# Nanobody mutations at a charged helical site on a Thermococcus HEPN domain-containing protein

A binder at this site must cover a small nonpolar patch while meeting charges of both signs around it. On the target, a HEPN domain-containing protein from Thermococcus, helices present a valine and a phenylalanine among basic and polar side chains, and the adjoining loops are rich in aspartate. Burying such charges costs them water, a loss that new partners have to repay.

All structures are computed rather than measured, and each outcome comes from comparing predicted interfaces.

Target sequence: MPDFDPKGFKLVGDYLSSLNNDSGAPPRDAINRTAVGRYYYSAFLQLREVLKNGLKKYPPSLCDKDLRDFIASLEGGSPHAAIIAFLEALKEEINDVRIRQVHNSMVYLRSLRNAADYDLKEMPEIKTPRGSEKVNFSSQSYVRKAQRKYSFVENLLDDEDGDKLEDIIRVRKNTVIDCIKRALKTLR

Starting nanobody sequence: QVQLQESGGGLVQAGGSLRLSCAASGRNYIFVIMGWFRQAPGKEREFVTAINKKGEVLNYADSVKGRFTISRDNAKNTAYLQMNSLKPEDTAVYYCAGAFYEGPDLDEEEAYWGQGTQVTVSS

Predicted starting complex, target first:
């Protein structure tokens, strides 16, 4: 089986968000609730792969129980929480403002996706890094906000002109291991 | 931390030209979108123009189309606003803004801001 590229979910989100409200089309609320989920899962899976691939390349002298436990969390234990906890620790250790924006974006996207999937209210209230926010999934503004949050993540993953997350993981190994240890404490 | 510094403002007669510059700090971050806003006395801050990393202009406000041109130099992490055929109505404090996301516009709440530079166009 060929490997699935998580960027495909972003493309599906873009397709859904561009659909017109033609006769016979599904309700805009349902379309947008679905699109938001695609942006979250695209970002989540890309972050997970960058972390897994980078950490598995660490030399044996750095491969302790904490590193193995964190990789196991990414592979099945609590991957959503593991990524958010890691980003939370990383934003405090590396002086790169993009990391804080990516952490906030992932927190926002996860809250938005949870509401999109499970909250049947017309205007669900979500918790975000800035506090509470009421969401109207019939409005295109919330899909555009999800796209913007996704783009913060993509920039840290794909920035050709600055440091990428994969380079941080490869170069700043001791810092990354400290962040993993802090993330594990949060996950317990 | 991220800092933006505008320069090039000043006093100019109507019909004249000015070129604004906005230098961004940091060599390990390149803004994805850079742009310009302006605020005239007693009015709300308004969008002027923005440009992405590829050098593609996202939009120009209708009031400046054909007269203003945005460009950027990624190697210097700097954006420029060439303002031609200036009118008294262009008098404002001009703010540089930058963001680390891609999109069709520059969201004021997600952006980093310079301190502004005064442009005054006399009759």

Numbering is sequential along each chain and follows no antibody scheme. Each round mutates the template, meaning the best design so far.

In the starting complex, binder Phe100 and Tyr101 of CDR3 lie against target Phe152, while binder Phe100 and Tyr112 meet target Val97. The binder's Asp107, Glu109 and Glu110 form salt bridges with target Arg148, Arg130 and Lys149, respectively. CDR1 rests on target Arg98, Asn155 and Asp161, and Lys53 of CDR2 reaches the acidic loop.

## The basic helix face and the acidic loop

Round 1 introduces Y101M+E110D, and predicted binding goes down. In the template, binder Tyr101 lies against target Arg148, Ser151 and Phe152, while binder Glu110 touches target Arg148 and Phe152 and pairs with Lys149. The mutations remove a ring and shorten an acid. The variant has no reliable placement on the target, and the two effects cannot be separated here.

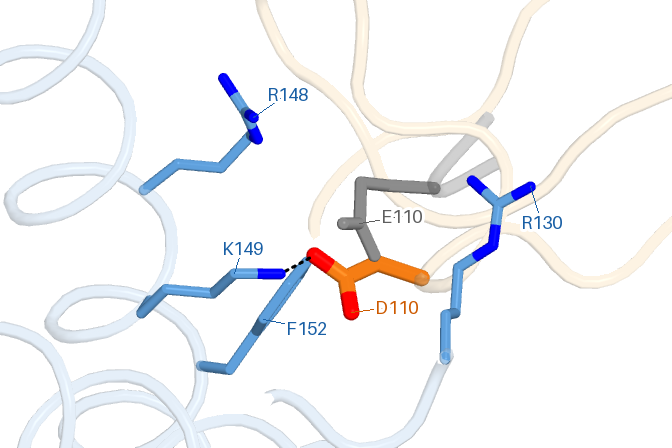
E110D is shown near target Arg130, Arg148, Lys149 and Phe152, with the old side chain in gray, the new one in orange and target residues in blue. Here and below, any dashes link polar atoms that lie close in one sampled model; some don't hold up in repeat predictions, and the text doesn't count them.

For the binder carrying E110D alone, in round 2, modelled association is disfavored relative to the template. Aspartate keeps the charge but is one methylene shorter, so in this background it may reach target Lys149 and Phe152 less easily. The bound geometry is too uncertain to confirm this, and the starting design remains the template.

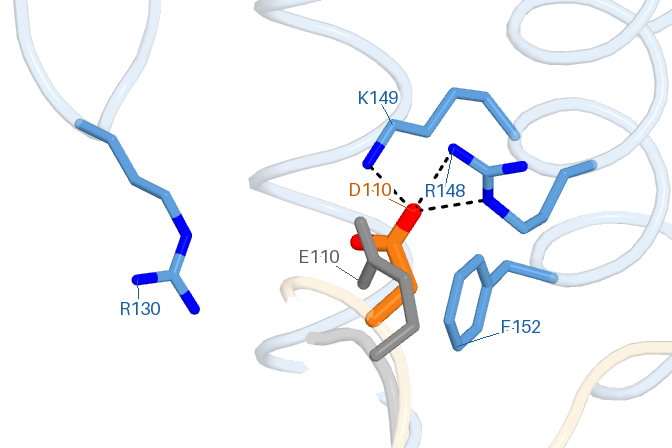
E110D is shown with target Arg130, Arg148, Lys149 and Phe152.

The V32S+K53E variant of round 3 is predicted to bind less tightly than the template. Binder Val32 originally rests on target Asn155, and binder Lys53 forms salt bridges with target Asp159 and Asp161. Placing glutamate opposite these acids plausibly turns attraction into repulsion, although no dependable complex emerges and the serine may also contribute.

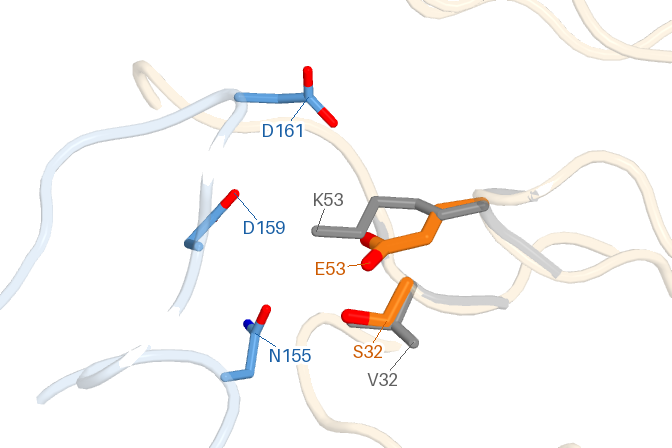
V32S+K53E is overlaid on the template's pose beside target Asn155, Asp159 and Asp161.

In round 4, D107N is likely an improvement. Binder Asp107 both lies against target Arg148 and forms a salt bridge with it, whereas the neutral asparagine keeps only the packing. Binder Glu110 also loses its contact with that arginine. These losses do not explain the gain, but an amide may be cheaper to bury, or may ease repulsion within the acidic CDR3. D107N is carried into the template.

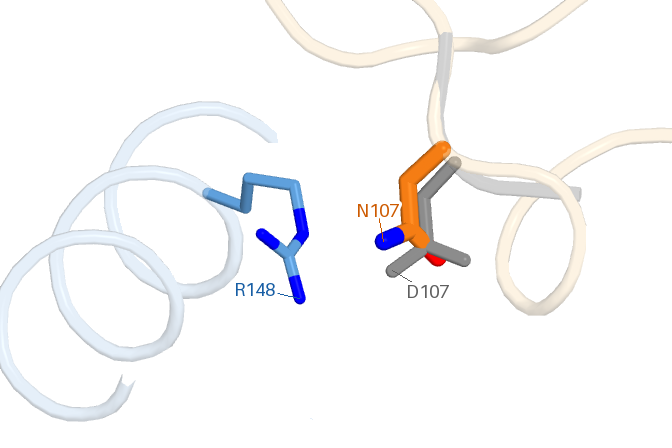
D107N is shown next to target Arg148.

## The surface around target Val97 and Phe152

With K53E+Y112S in round 5, computed binding goes down sharply. The template's Tyr112 covers target Val97 and Gln101 and hydrogen-bonds to the latter, contacts that serine is probably too short to make. The charge reversal at binder position 53 again removes the partner of target Asp159 and Asp161. The variant cannot be placed with confidence, and neither mutation is isolated.

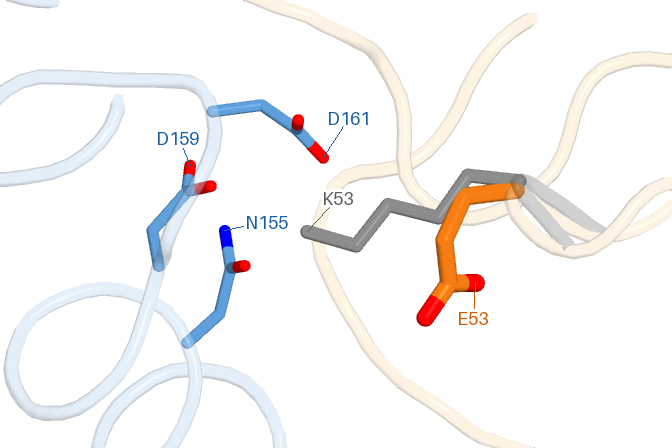
K53E is overlaid on the template's pose near target Asn155, Asp159 and Asp161.

For the binder carrying Y112W, in round 6, predicted association is disfavored relative to the template. Tryptophan still lies on target Val97 but gives up both the packing and the hydrogen bond with target Gln101. Binder Glu110 regains its contact with target Arg148. The larger ring, which lacks a hydroxyl, appears to fit this partly polar edge less well, and tyrosine stays.

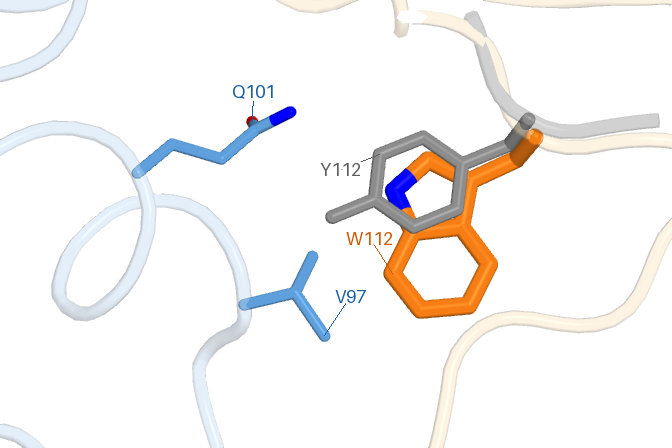
Y112W is shown with target Val97 and Gln101.

The F100W+Y101L variant of round 7 is expected to bind far less tightly than the template. Binder Phe100 spans target Val97, Arg98 and Phe152, and binder Tyr101 continues that cover toward target Arg148 and Ser151. Enlarging one ring and replacing the other with a branched chain may spoil the fit, even though both new residues are hydrophobic. No trustworthy pose shows which change matters more.

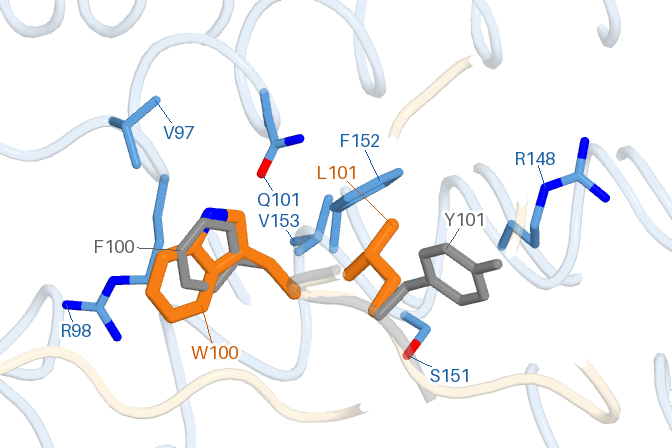
F100W+Y101L is overlaid on the template's pose among target residues including Val97, Arg98, Arg148, Ser151 and Phe152.

In round 8, F100Q is likely a large setback. This single mutation replaces the ring lying on target Val97, Arg98 and Phe152 with a flexible amide, and the binder no longer settles into a well-defined position. The reasonable inference is that this patch needs nonpolar cover, which glutamine supplies poorly. The template still carries only D107N.

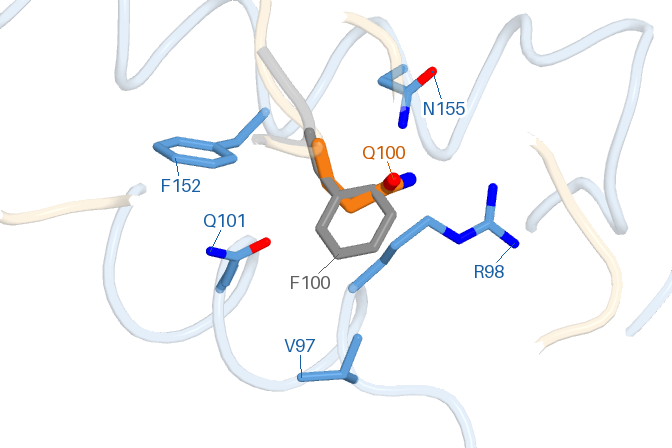
F100Q is overlaid on the template's pose with target Val97, Arg98, Gln101, Phe152 and Asn155.

Round 9 introduces E110D+Y112N, and predicted binding goes up markedly. Binder Asp110 keeps the glutamate's contact with target Phe152 and its salt bridge to Lys149, and adds a bridge to target Arg148. Binder Asn112 only grazes target Val97 and Gln101, without the tyrosine's hydrogen bond. Elsewhere, binder Gln1 gains a backbone hydrogen bond to target Asn95, and binder Glu109 pairs with target Lys145.

Because E110D alone is unfavorable in round 2, its effect may depend on its neighbors. Neutral Asn107 could leave target Arg148 free for a new partner, or the smaller residue at binder position 112 could let CDR3 settle differently. The gain belongs to the pair, and both mutations enter the template.

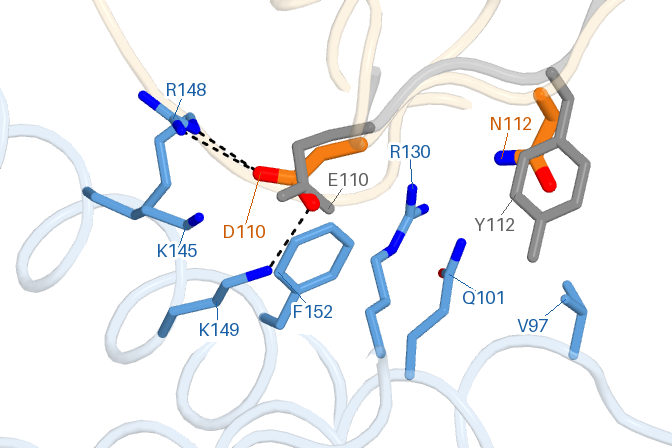
E110D+Y112N is shown among target residues including Val97, Gln101, Lys145, Arg148, Lys149 and Phe152.

## CDR1 and the aspartate-rich rim

For the binder carrying I30R+Y101L, in round 10, modelled association is strongly disfavored relative to the template. Binder Ile30 rests on target Asp161, where an arginine would seem electrostatically suitable. Leucine, however, removes the ring that covers target Arg148, Ser151 and Phe152. Y101L is a suspect because round 7 shares it, but it is not tested alone, and this variant's contacts remain unresolved.

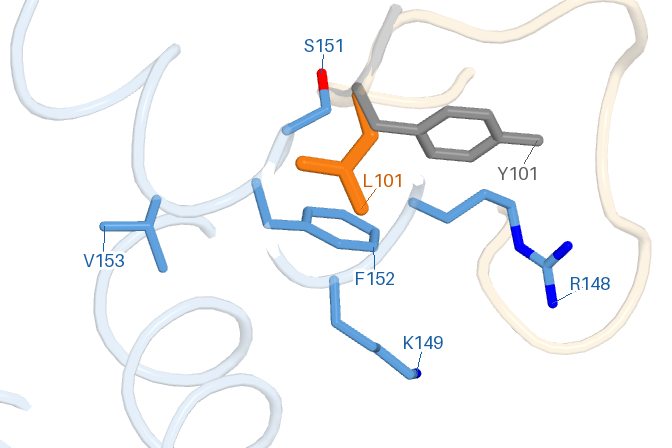
Y101L is overlaid on the template's pose beside target Arg148, Lys149, Ser151, Phe152 and Val153.

The Y29A+I30K variant of round 11 is predicted to bind far more tightly than the template. Binder Tyr29 lies on target Arg98, whereas alanine makes no lasting contact. Binder Lys30 rests against target Asp161 as isoleucine does, bringing a complementary charge but no salt bridge.

The new contacts arise next door: binder Arg27 pairs with target Asp163, and binder Asn28 hydrogen-bonds to target Asp96 and lies against Arg98. Backbone hydrogen bonds are lost between binder Gln1 and target Asn95, and between binder Asn28 and target Asp163. Less bulk and more positive charge may together let CDR1 reseat on the acidic rim. Both mutations are carried forward.

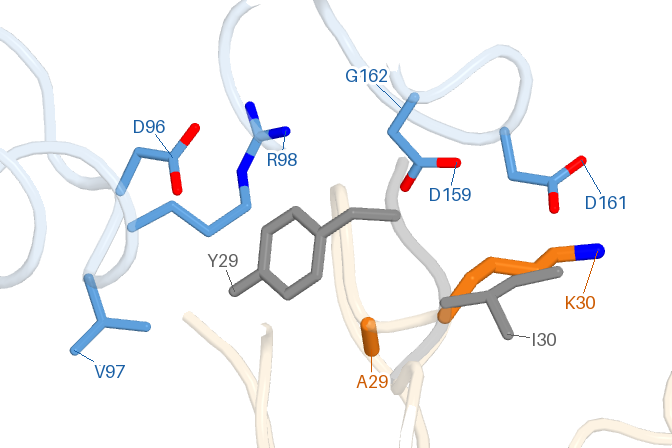
Y29A+I30K is shown among target residues including Asp96, Arg98, Asp159 and Asp161.

In round 12, N28K+N107D is likely a major setback. Binder Asn28 hydrogen-bonds to target Asp96 and to both the side chain and backbone of target Asp163. Lysine trades this network for a salt bridge to Asp163 and brings its charge close to target Arg98, probably at a cost. Binder Asp107 recovers its bridge to target Arg148, but round 4 favors asparagine there, so both mutations may contribute. Neither is kept.

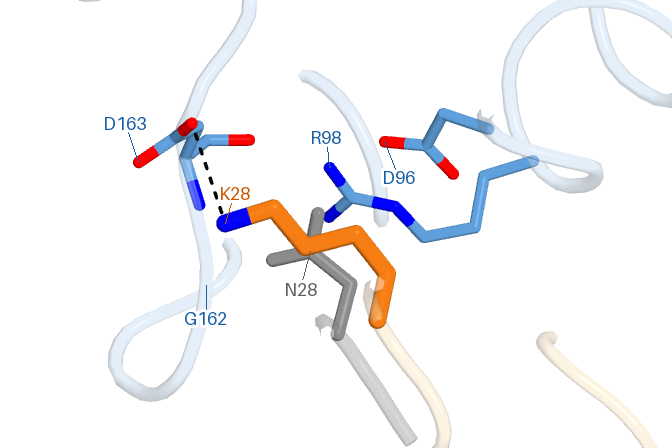
N28K is shown with target Asp96, Arg98, Gly162 and Asp163.

## CDR3 along the target helices

With V32T+D110E in round 13, computed binding goes down steeply. Binder Val32 only brushes target Asn155, and threonine adds a hydrogen bond to it. Binder Glu110 retains the aspartate's packing against target Arg148 and Phe152 and its bridges to Arg148 and Lys149. The contacts therefore do not explain the loss. Strain in the longer acid or the cost of burying a hydroxyl are possibilities.

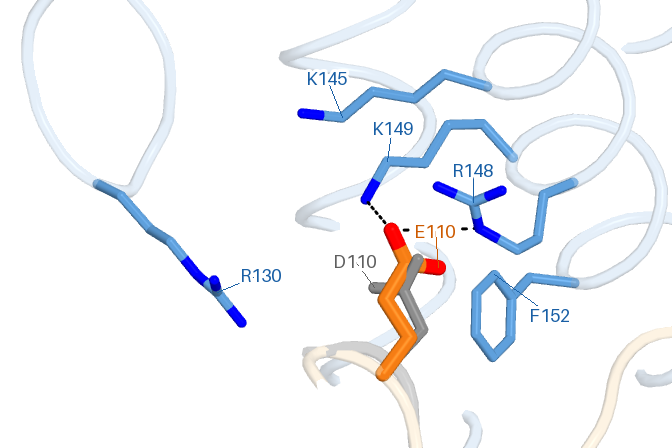
D110E is shown with target Arg130, Lys145, Arg148, Lys149 and Phe152.

For the binder carrying D105Y, in round 14, predicted association is disfavored relative to the template. Neither aspartate nor tyrosine at this CDR3 position touches the target consistently. Any cause is presumably indirect, such as a change in loop shape or the loss of negative charge that complements the target's basic face. Binder Asp105 is retained.

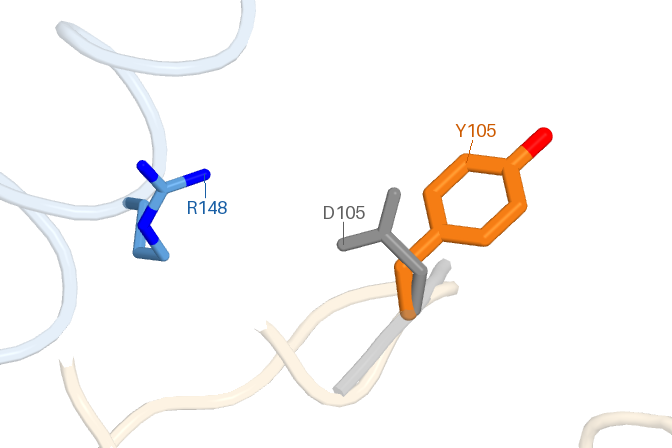
D105Y is shown with target Arg148.

The F100M+N112P variant of round 15 is expected to bind far less tightly than the template. Methionine is nonpolar but lacks the flat ring that covers target Val97, Arg98 and Phe152. Binder Asn112 has little contact with target Val97 and Gln101 to lose, yet proline could distort the backbone at the base of CDR3. With no reliable complex, either or both may be responsible.

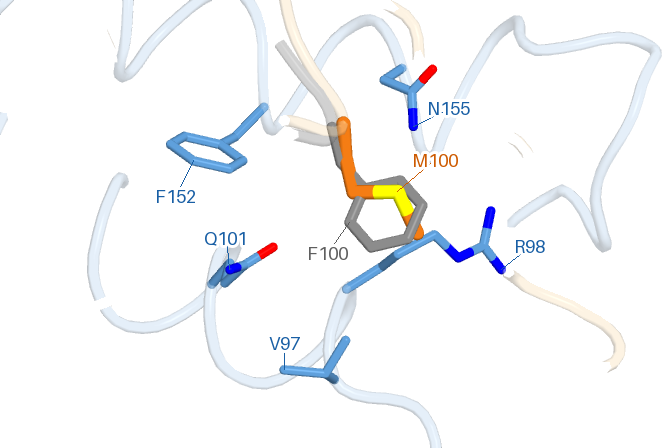
F100M is overlaid on the template's pose near target Val97, Arg98, Gln101, Phe152 and Asn155.

In round 16, Y101W+D110Y is likely a severe setback. Binder Tyr101 and Asp110 both lie against target Arg148 and Phe152, so enlarging both may crowd that surface. Tyrosine at binder position 110 also lacks the charge that pairs with target Arg148 and Lys149. The variant's placement is uncertain, leaving both explanations tentative.

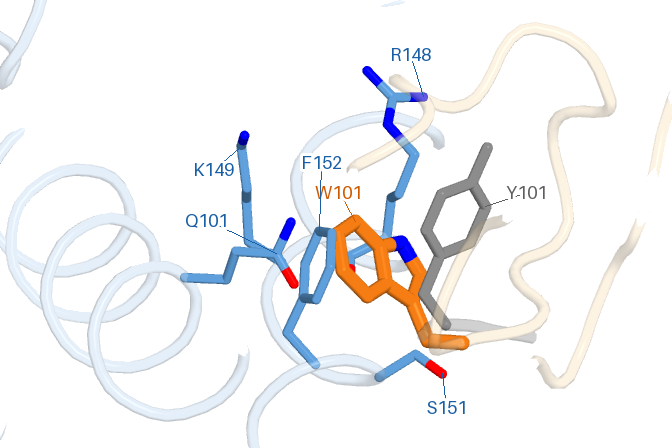
Y101W is overlaid on the template's pose with target Gln101, Arg148, Lys149, Ser151 and Phe152.

Round 17 introduces E102Q, and predicted binding stays about level. Binder residue 102 hydrogen-bonds to target Ser151 through its backbone both before and after the mutation, which probably explains why removing the side-chain charge matters little. The template keeps glutamate.

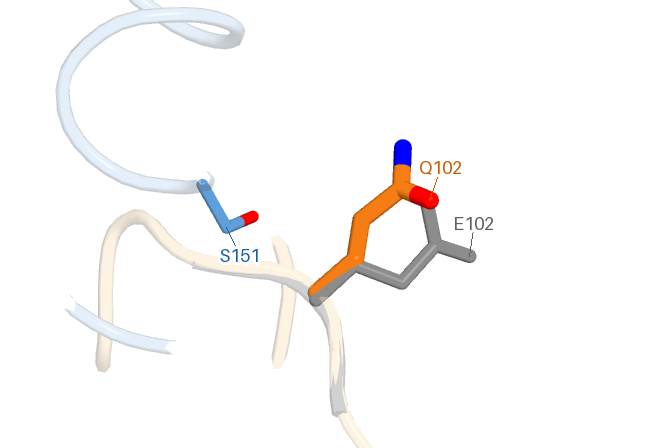
E102Q is shown beside target Ser151.

## The assembled interface

The best design is the template from round 11, which carries Y29A+I30K+D107N+E110D+Y112N. Its interface is modelled with confidence, and its predicted binding is far better than that of the starting nanobody.

Final nanobody sequence: QVQLQESGGGLVQAGGSLRLSCAASGRNAKFVIMGWFRQAPGKEREFVTAINKKGEVLNYADSVKGRFTISRDNAKNTAYLQMNSLKPEDTAVYYCAGAFYEGPDLNEEDANWGQGTQVTVSS

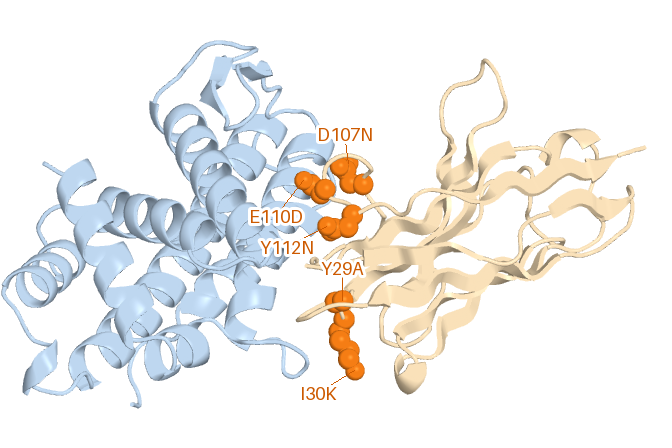
The whole final complex is shown with the target in pale blue, the binder in pale orange and the side chains that differ from the start as orange spheres.

The predictions favor an aromatic center, with binder Phe100 over target Val97, Arg98 and Phe152, and binder Tyr101 over target Arg148, Ser151 and Phe152. On the basic side, they favor binder Glu109 opposite target Arg130 and a neutral amide at binder position 107. A short acid at binder position 110 suits target Arg148 and Lys149 in designs that also carry Asn107 and Asn112. On the acidic side, the favored binder presents Arg27, Lys30 and Lys53 to the target aspartates, with a small residue at position 29 alongside Lys30. Binder Asn28 supplies neutral hydrogen bonds where target Asp96 and Asp163 lie near Arg98.

The predictions argue against glutamine at binder position 100, tyrosine at 105 and tryptophan at 112. On the weaker evidence of paired mutations, they also discourage other replacements of either central ring, an acid at binder position 53, lysine at 28 and an aromatic at 110. An added salt bridge or hydrogen bond does not by itself ensure a predicted gain. The favored binder keeps both central rings, matches charge along each flank and uses a neutral amide where the target's opposite charges meet.